Nanobody substitutions against mitomycin biosynthesis 6-O-methyltransferase

The target is mitomycin biosynthesis 6-O-methyltransferase from a termite gut metagenome, possibly a single domain of it.

Target sequence: MKDELKNMFTEHWKYLTINAACKLDLFDALEIPMTAKELCEKLRLNERNLTTLLKALCSIDFLKYDDNTFSLNEKSALLTEKHPESLKYACMNWSDEHLTAWQNLDYSIKTGKSAFEYLYQGDFFSYLNKFPAKLDDYHKAMYEYARDDYQKLPDLIDFSIHKSIMDVGGGYGAAINAIKTKYPVIECYLFDFRDAFL

Starting nanobody, numbered sequentially: QVQLVESGGGLVQPGGSLRLSCAASRSLYSGIVVGWYRQAPGKERESVASHSFSEGTDYADSVKGRFTISRDNAKNTVYLQMNSLKPEDTAVYYCTTYRPALDEDSWGQGTQVTVSS

In silico complex, binder last:
């Protein structure tokens, strides 16, 4: 019981390790198995630092290590950009501003106010409008979450449906959180089709 | 593919300064190498400056001490500060990004810099 509780305290490092690998394009580089030396040369990274990351990823079952080479497994293959079912942007979406806001959950409990708005002086969508590239990354993440549903409903997902949803959208972060609470990710994208679907 | 849009070019007198900006259509994560190239009339493109977090900055000998590359990852923008401009700096300047993991180059449309009296 105490050991399980102590392990829970550090589970967040697993996400942070995977996210750092995504930001370095590490999994994309490993579409062909490589040694640590080959990988550090390709990524233009320090070999000792990269080896530390590679070992951490192996320890959480996100890479295979065999015969002095590292390779993807089924989980890390989904974090490559070219994979047709990629979740790379979905993974990175929950870092940075979102992570910082979650670290201030106690403020939100005490005050009943949004930690994001406290930290960043505006709601999530106002913030994204200041940073077009972050907005684009957010749309890629939302597409990745909804892609399987999009594939299942080809006749129902056309530009006329897309336009109708864009007129309704306005509270991106709040709407998505409320929908994810009540409905699986699949139904979430159908309700909020704004910029998330091209 | 990253879309790159340069701005800040123009006509300037010798000894003057310009600051070029390059807005990227996606986040400039730490794995992305950014750079500037230029092409003068009748000449081949040449590297002017590059930056990566692992290798730092690199400049062509002809611009060292006069040009400074920088980037603002929060704004997804790359800059080239050009000081003490000379007529031989006249060229079209291109913003570039490179992703080593994917061997993926992206180039902007270019912005004209003209240095003449």
């Amino acid at each position: 019981m105490k050991d399980e509780l102590k392990n829970m305290f550090t589970e967040h490092w697993k996400y942070l390790t995977i996210n750092a690998a995504c930001k370095l394009d590490l999994f994309d580089a490993l579409e062909i198995p490589m040694t640590a030396k080959e990988l550090c040369e390709k990524l233009r990274l320090n070999e000792r630092n990269l080896t530390t990351l590679l070992k951490a990823l192996c320890s959480i079952d996100f890479l295979k290590y065999d015969d002095n080479t590292f390779s993807l497994n089924e989980k890390s293959a989904l974090l490559t950009e070219k994979h047709p079912e990629s979740l790379k942007y979905a993974c990175m979406n929950w870092s940075d501003e979102h992570l910082t806001a979650w670290q201030n959950l106690d403020y939100s409990i005490k005050t009943g106010k949004s930690a994001f708005e406290y930290l960043y002086q505006g709601d999530f969508f106002s913030y994204l409008n200041k940073f077009p590239a972050k907005l684009d990354d957010y749309h890629k993440a939302m597409y990745e979450y909804a892609r399987d549903d999009y594939q299942k409903l080809p006749d129902l997902i056309d530009f006329s449906i897309h336009k109708s949803i864009m007129d309704v959208g306005g509270g991106y972060g709040a709407a998505i959180n409320a929908i994810k609470t009540k409905y699986p990710v699949i139904e979430c994208y159908l309700f909020d089709f704004r910029d998330a679907f091209l | 593919q990253v879309q790159l849009v340069e701005s800040g070019g123009g006509l300037v007198q010798p000894g003057g300064s310009l600051r070029l900006s390059c807005a990227a259509s996606r986040s400039l994560y730490s794995g992305i190498v950014v750079g500037w190239y230029r092409q003068a009339p009748g000449k081949e493109r040449e590297s002017v400056a590059s930056h990566s977090f692992s290798e730092g900055t690199d400049y062509a000998d002809s611009v060292k001490g006069r040009f400074t590359i920088s980037r603002d990852n929060a704004k997804n923008t790359v800059y080239l500060q050009m000081n003490s401009l000379k007529p031989e700096d006249t060229a079209v300047y291109y913003c570039t990004t490179y992703r080593p993991a994917l061997d993926e180059d992206s180039w902007g449309q270019g912005t004209q810099v003209t240095v003449s009296s």

All structures and binding effects here are computed rather than measured, and may be mistaken.

Candidate 1. Relative to the starting design, Ser54Phe in CDR2 with Arg99Tyr in CDR3 greatly weakens the predicted association. Ser54 hydrogen-bonds to the backbone of target Arg44 and rests against Leu45, while Arg99 forms salt bridges with target Asp25 and Glu81. Phenylalanine cannot make that hydrogen bond and tyrosine has no charge, so either loss could matter. The variant has no reliable pose and is dropped.

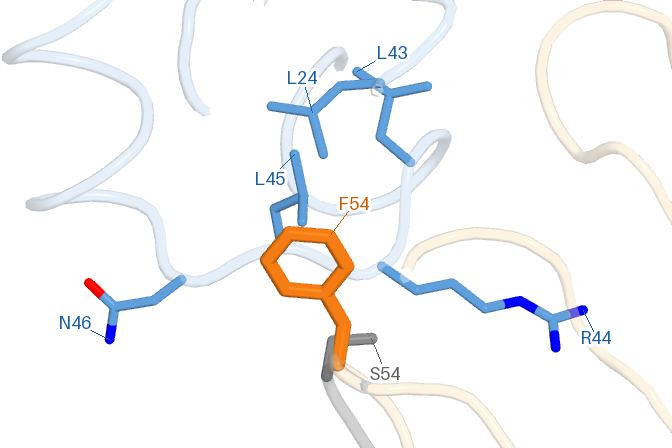
Ser54Phe overlaid on the earlier pose near target Leu24, Arg44 and Leu45, with the old side chain gray, the new one orange and target residues blue. These views use one predicted model apiece and draw its polar contacts as dashes; the description keeps to bonds found in a majority of the models.

Candidate 2. If we introduce Gly31Glu in CDR1 and Leu102Trp in CDR3, we see looser predicted binding. Gly31 shares a backbone hydrogen bond with target Lys23, and Leu102 lies against target Asp28. Both replacements add bulk, but the variant cannot be placed with confidence, so the cause is unclear. Neither is kept.

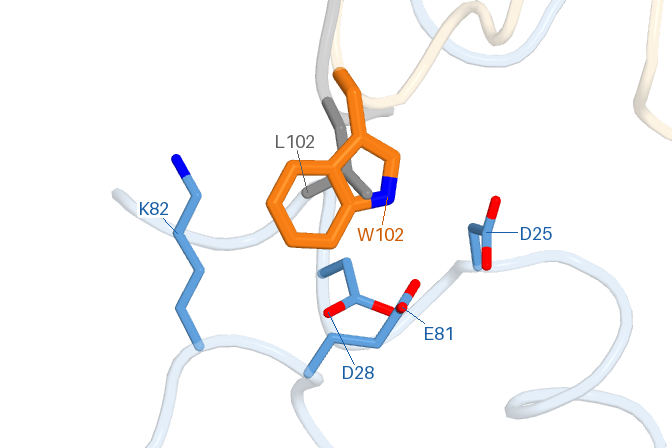
Leu102Trp beside target Asp25, Asp28, Glu81 and Lys82.

Candidate 3. Ser54Tyr with Glu55Gln, both in CDR2, appears neutral for predicted binding. Tyr54 gives up the serine's hydrogen bond but contacts target Leu24 as well as Leu45, and Gln55 leans on target Arg44 as the glutamate does. Added hydrophobic contact may offset the lost bond. The starting design stays.

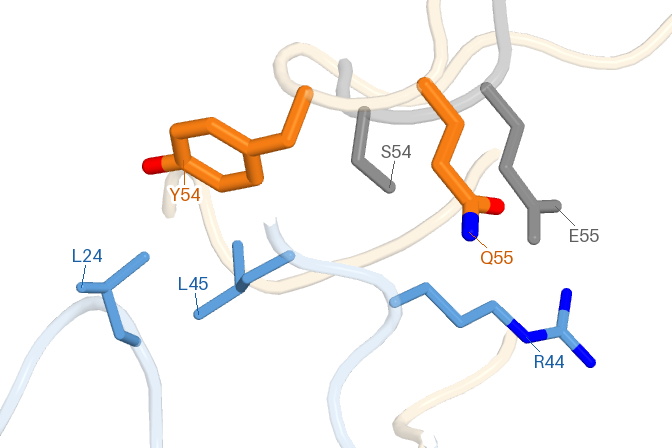
Ser54Tyr and Glu55Gln with target Leu24, Arg44 and Leu45.

Candidate 4. With Tyr29Gly in CDR1 and Ser54Phe, predicted affinity falls, and both are discarded. Tyr29 packs against target Lys23 and Met92 and hydrogen-bonds to Asp137, contacts that need a side chain. Since position 54 tolerates a ring in candidate 3, losing Tyr29 is the likelier cause, though no dependable pose confirms this.

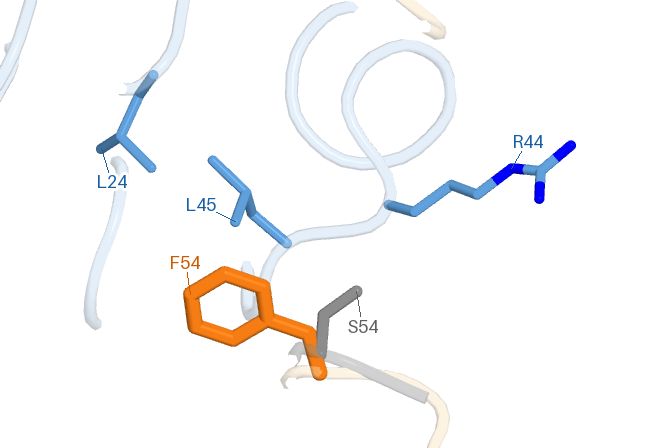
Ser54Phe near target Leu24, Arg44 and Leu45.

Candidate 5. Carrying Ser27Arg in CDR1 and Ala101Met in CDR3, the binder forms a much weaker predicted interaction than the starting design. Ser27 hydrogen-bonds to target Asp137, and Ala101 sits against target Asp25 and Ala29. Each small side chain becomes a long one, but the pose is too uncertain to show which causes trouble. The pair is dropped.

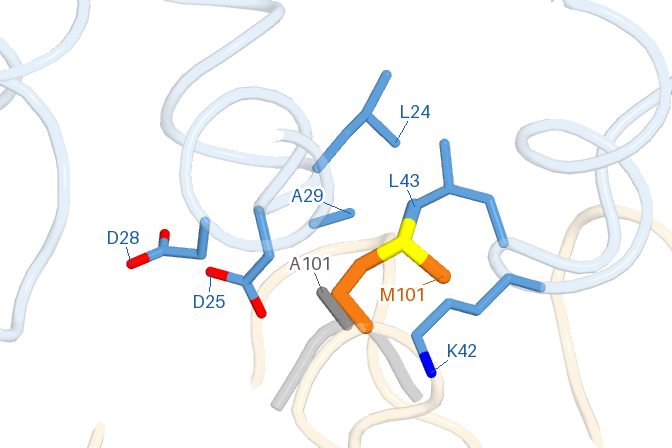
Ala101Met among target Asp25, Asp28, Ala29, Lys42 and Leu43.

Candidate 6. Relative to the starting design, Arg99Lys weakens the modelled association and is not kept. No trustworthy pose emerges, even though the positive charge is preserved. Arginine's broad guanidinium group probably spans target Asp25 and Glu81 in a way that lysine's single amino group cannot.

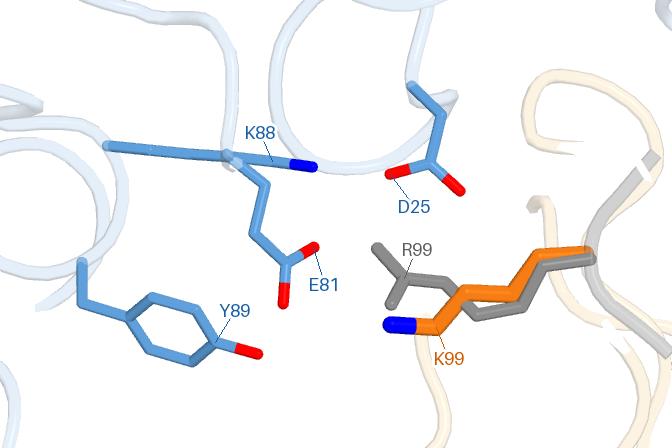
Arg99Lys with target Asp25, Glu81, Lys88 and Tyr89.

Candidate 7. If we introduce Ser27Arg alone, predicted binding tightens, and this becomes the best design so far. In place of the serine's hydrogen bond, Arg27 reaches a salt bridge with target Asp96 and lies along Ala133, Lys134 and Asp137. These gains seem to outweigh the like charge of Lys134 and the loss of binder Gly31's backbone bond. The result also implicates Ala101Met in candidate 5, perhaps through crowding.

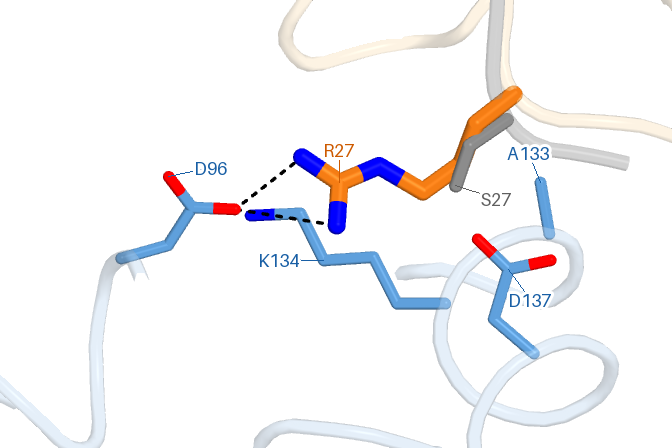
Ser27Arg with target Asp96, Ala133, Lys134 and Asp137.

Candidate 8. Arg26Phe with Gly31Ile, both in CDR1, appears to boost predicted binding, and both carry forward. Position 26 loses a salt bridge to target Glu81 but escapes the like charge of Lys140, and the phenylalanine only grazes Ala133 and Asp136. Ile31 settles on target Leu24 and Leu45, where glycine offers almost nothing. That hydrophobic fit plausibly helps, though the substitutions are not separated. Binder Arg27 meanwhile loses its packing on target Ala133 and Lys134 and nears Lys23.

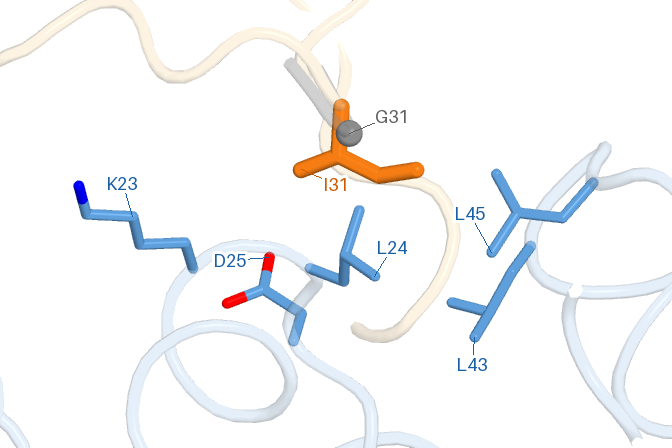
Gly31Ile beside target Lys23, Leu24 and Leu45.

Candidate 9. With Ile31Phe and, in CDR3, Pro100Glu, predicted affinity falls sharply, and both are dropped. A ring may fit the target's leucines less well than Ile31 does. Pro100 only brushes target Lys42, Leu43 and Arg44, but its rigid backbone may hold the loop in shape. Without a credible pose, neither explanation can be checked.

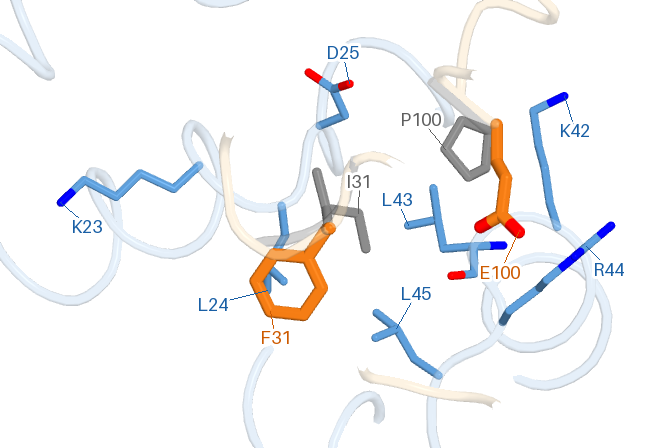
Ile31Phe and Pro100Glu with target Leu24, Lys42, Leu43, Arg44 and Leu45.

Candidate 10. Carrying Tyr29Asn and Leu102Gln, the binder forms a far weaker predicted interaction than the best design so far. Asparagine may be too short to cover target Lys23 and Met92 while reaching Asp137, and glutamine brings a polar group to where leucine meets target Asp28. The pose is unresolved, and neither substitution stays.

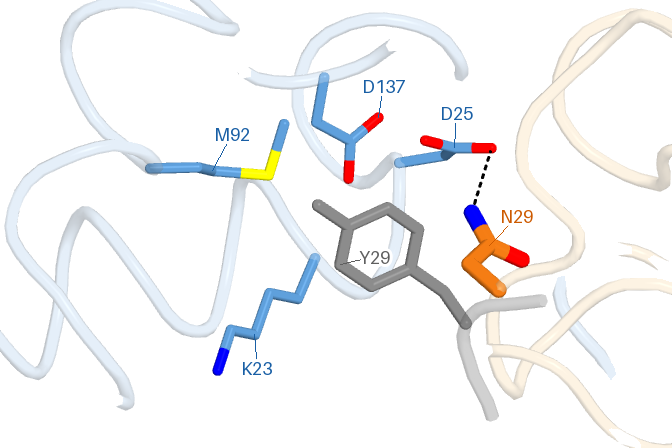
Tyr29Asn near target Lys23, Met92 and Asp137.

Candidate 11. Relative to the best design so far, Phe26Met with Tyr98Ser in CDR3 weakens the predicted association, so both are discarded. Met26 is as marginal as the phenylalanine, just skimming target Ala133. Ser98 loses the tyrosine's contact with target Arg44, which seems the likelier cost. Gains elsewhere, including a salt bridge from binder Asp103 to target Lys42, do not compensate.

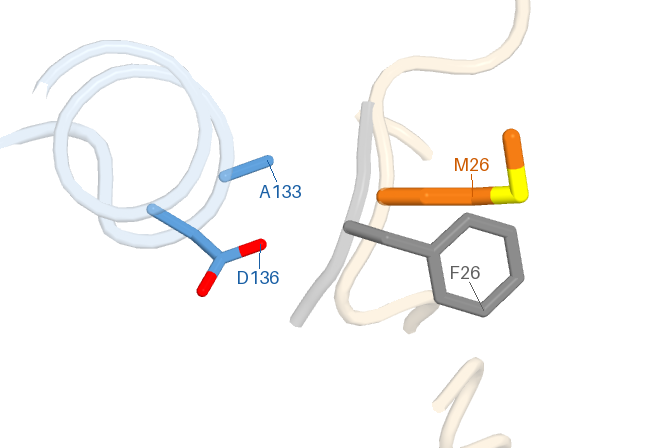
Phe26Met beside target Ala133 and Asp136.

Candidate 12. If we introduce Phe26Arg and Leu102Phe, we see tighter predicted binding, and both are kept. The restored Arg26 pairs with target Glu81 and hydrogen-bonds to Tyr89, though it is again near Lys140. Phe102 extends the leucine's contact with target Asp28 to Asp25, Glu81 and Lys82, its flat ring presumably covering more of these side chains. Binder Pro100 also settles against target Leu43. Either substitution could supply the gain.

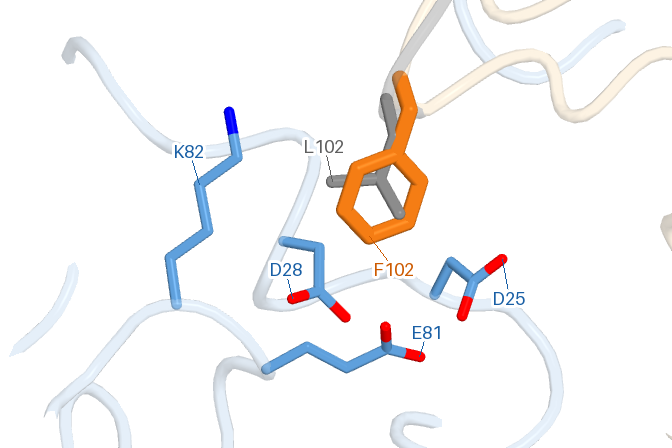
Leu102Phe with target Asp25, Asp28, Glu81 and Lys82.

Candidate 13. Arg27Tyr with Tyr29Ser appears to compromise predicted binding severely, and both are dropped. Tyr27 touches target Ala133 but loses the salt bridge to Asp96. Ser29 scarcely reaches target Lys23 and leaves Met92 and Asp137 behind. CDR1 thus gives up its hold on both aspartates, which probably explains the size of the loss.

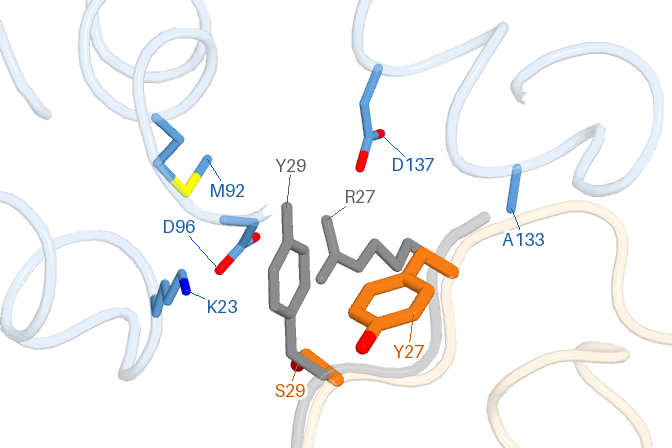
Arg27Tyr and Tyr29Ser with target Lys23, Met92, Asp96, Ala133 and Asp137.

Candidate 14. With Tyr29Arg and Val33Ile, both in CDR1, predicted affinity rises, and both carry forward. Arg29 is long enough to keep the packing on target Lys23 and Met92, and it replaces the hydrogen bond to Asp137 with a salt bridge. Ile33 rests on target Arg44, which valine hardly reaches. Together these seem to outweigh the like charge of Lys23 and the loss of binder Arg26's bridge to Glu81.

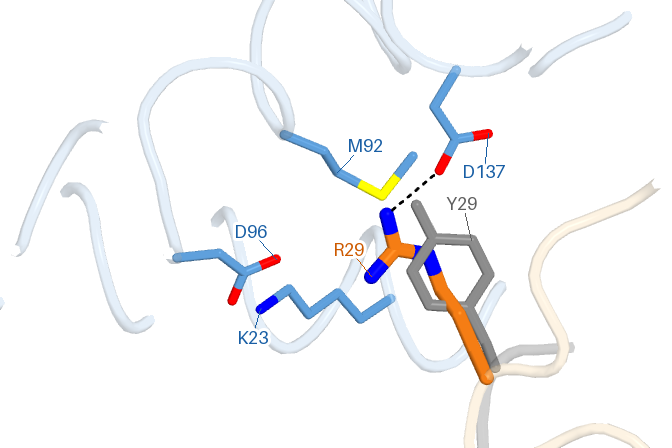
Tyr29Arg with target Lys23, Met92, Asp96 and Asp137.

Candidate 15. Carrying Ser54Asp and Tyr98Lys, the binder forms a weaker predicted interaction than the best design so far, and neither is kept. Asp54 touches target Arg44 but loses the backbone hydrogen bond and the Leu45 contact. Lys98 finds no lasting partner, and binder Glu55 also leaves Arg44. As in candidate 11, a bridge from binder Asp103 to target Lys42 appears without making up the difference.

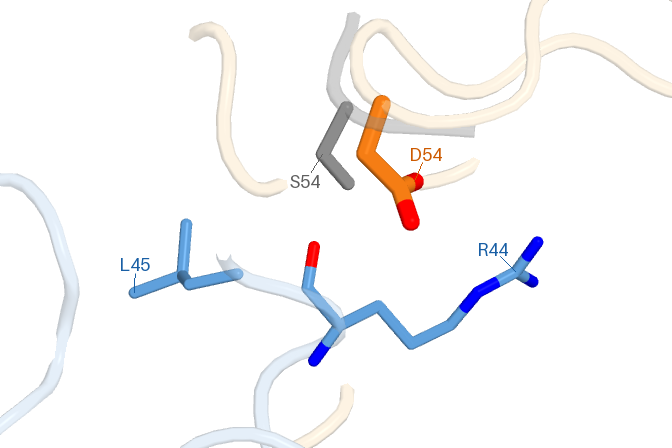
Ser54Asp beside target Arg44 and Leu45.

Candidate 16. Relative to the best design so far, Ile31Lys greatly weakens the predicted association and is dropped. Lys31 still touches target Leu24 and gains a salt bridge with Asp25, but it loses Leu45. Hydrophobic packing seems worth more here than a charge pair, especially as binder Arg99 already engages Asp25.

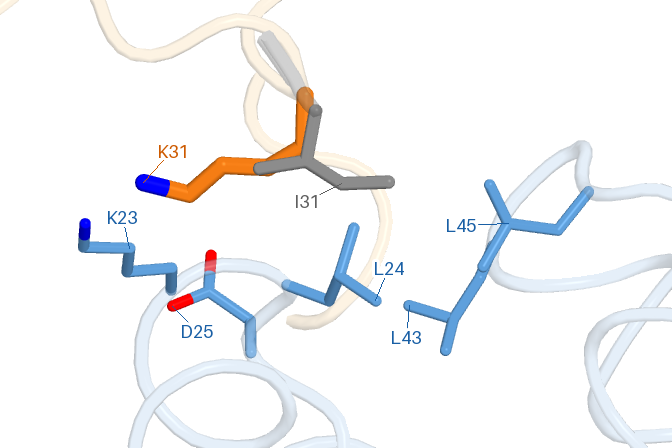
Ile31Lys with target Leu24, Asp25 and Leu45.

The best design overall is candidate 14, which carries Ser27Arg, Tyr29Arg, Gly31Ile, Val33Ile and Leu102Phe. It has a confidently modelled interface and is predicted to bind far better than the start.

Final sequence: QVQLVESGGGLVQPGGSLRLSCAASRRLRSIIIVGWYRQAPGKERESVASHSFSEGTDYADSVKGRFTISRDNAKNTVYLQMNSLKPEDTAVYYCTTYRPAFDEDSWGQGTQVTVSS

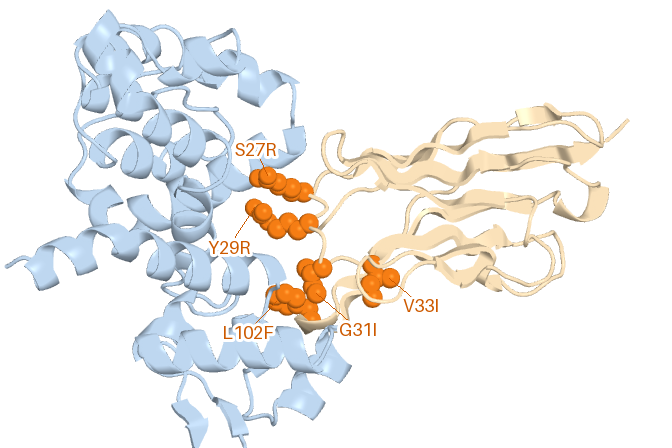
The final complex, with the target pale blue, the binder pale orange and side chains that differ from the start shown as orange spheres.

The predictions favor arginines aimed at the target's acidic residues: binder Arg27 at Asp96 and Asp137, Arg29 at Asp137, and Arg99 at Asp25 and Glu81. They also favor close packing, with binder Ile31 on target Leu24 and Leu45, Phe102 over Asp25, Asp28 and Glu81, and Ile33 and Tyr98 against Arg44. Binder Ser54 bonds to the backbone of Arg44, though tyrosine is tolerated there alongside Gln55. Position 26 seems less critical, since its arginine ends without a salt bridge.

The clearest things to avoid are lysine at binder positions 31 or 99 and methionine in place of Ala101. Short side chains at 29 and replacements of Tyr98 or Pro100 also look unfavorable, although these come only from paired substitutions.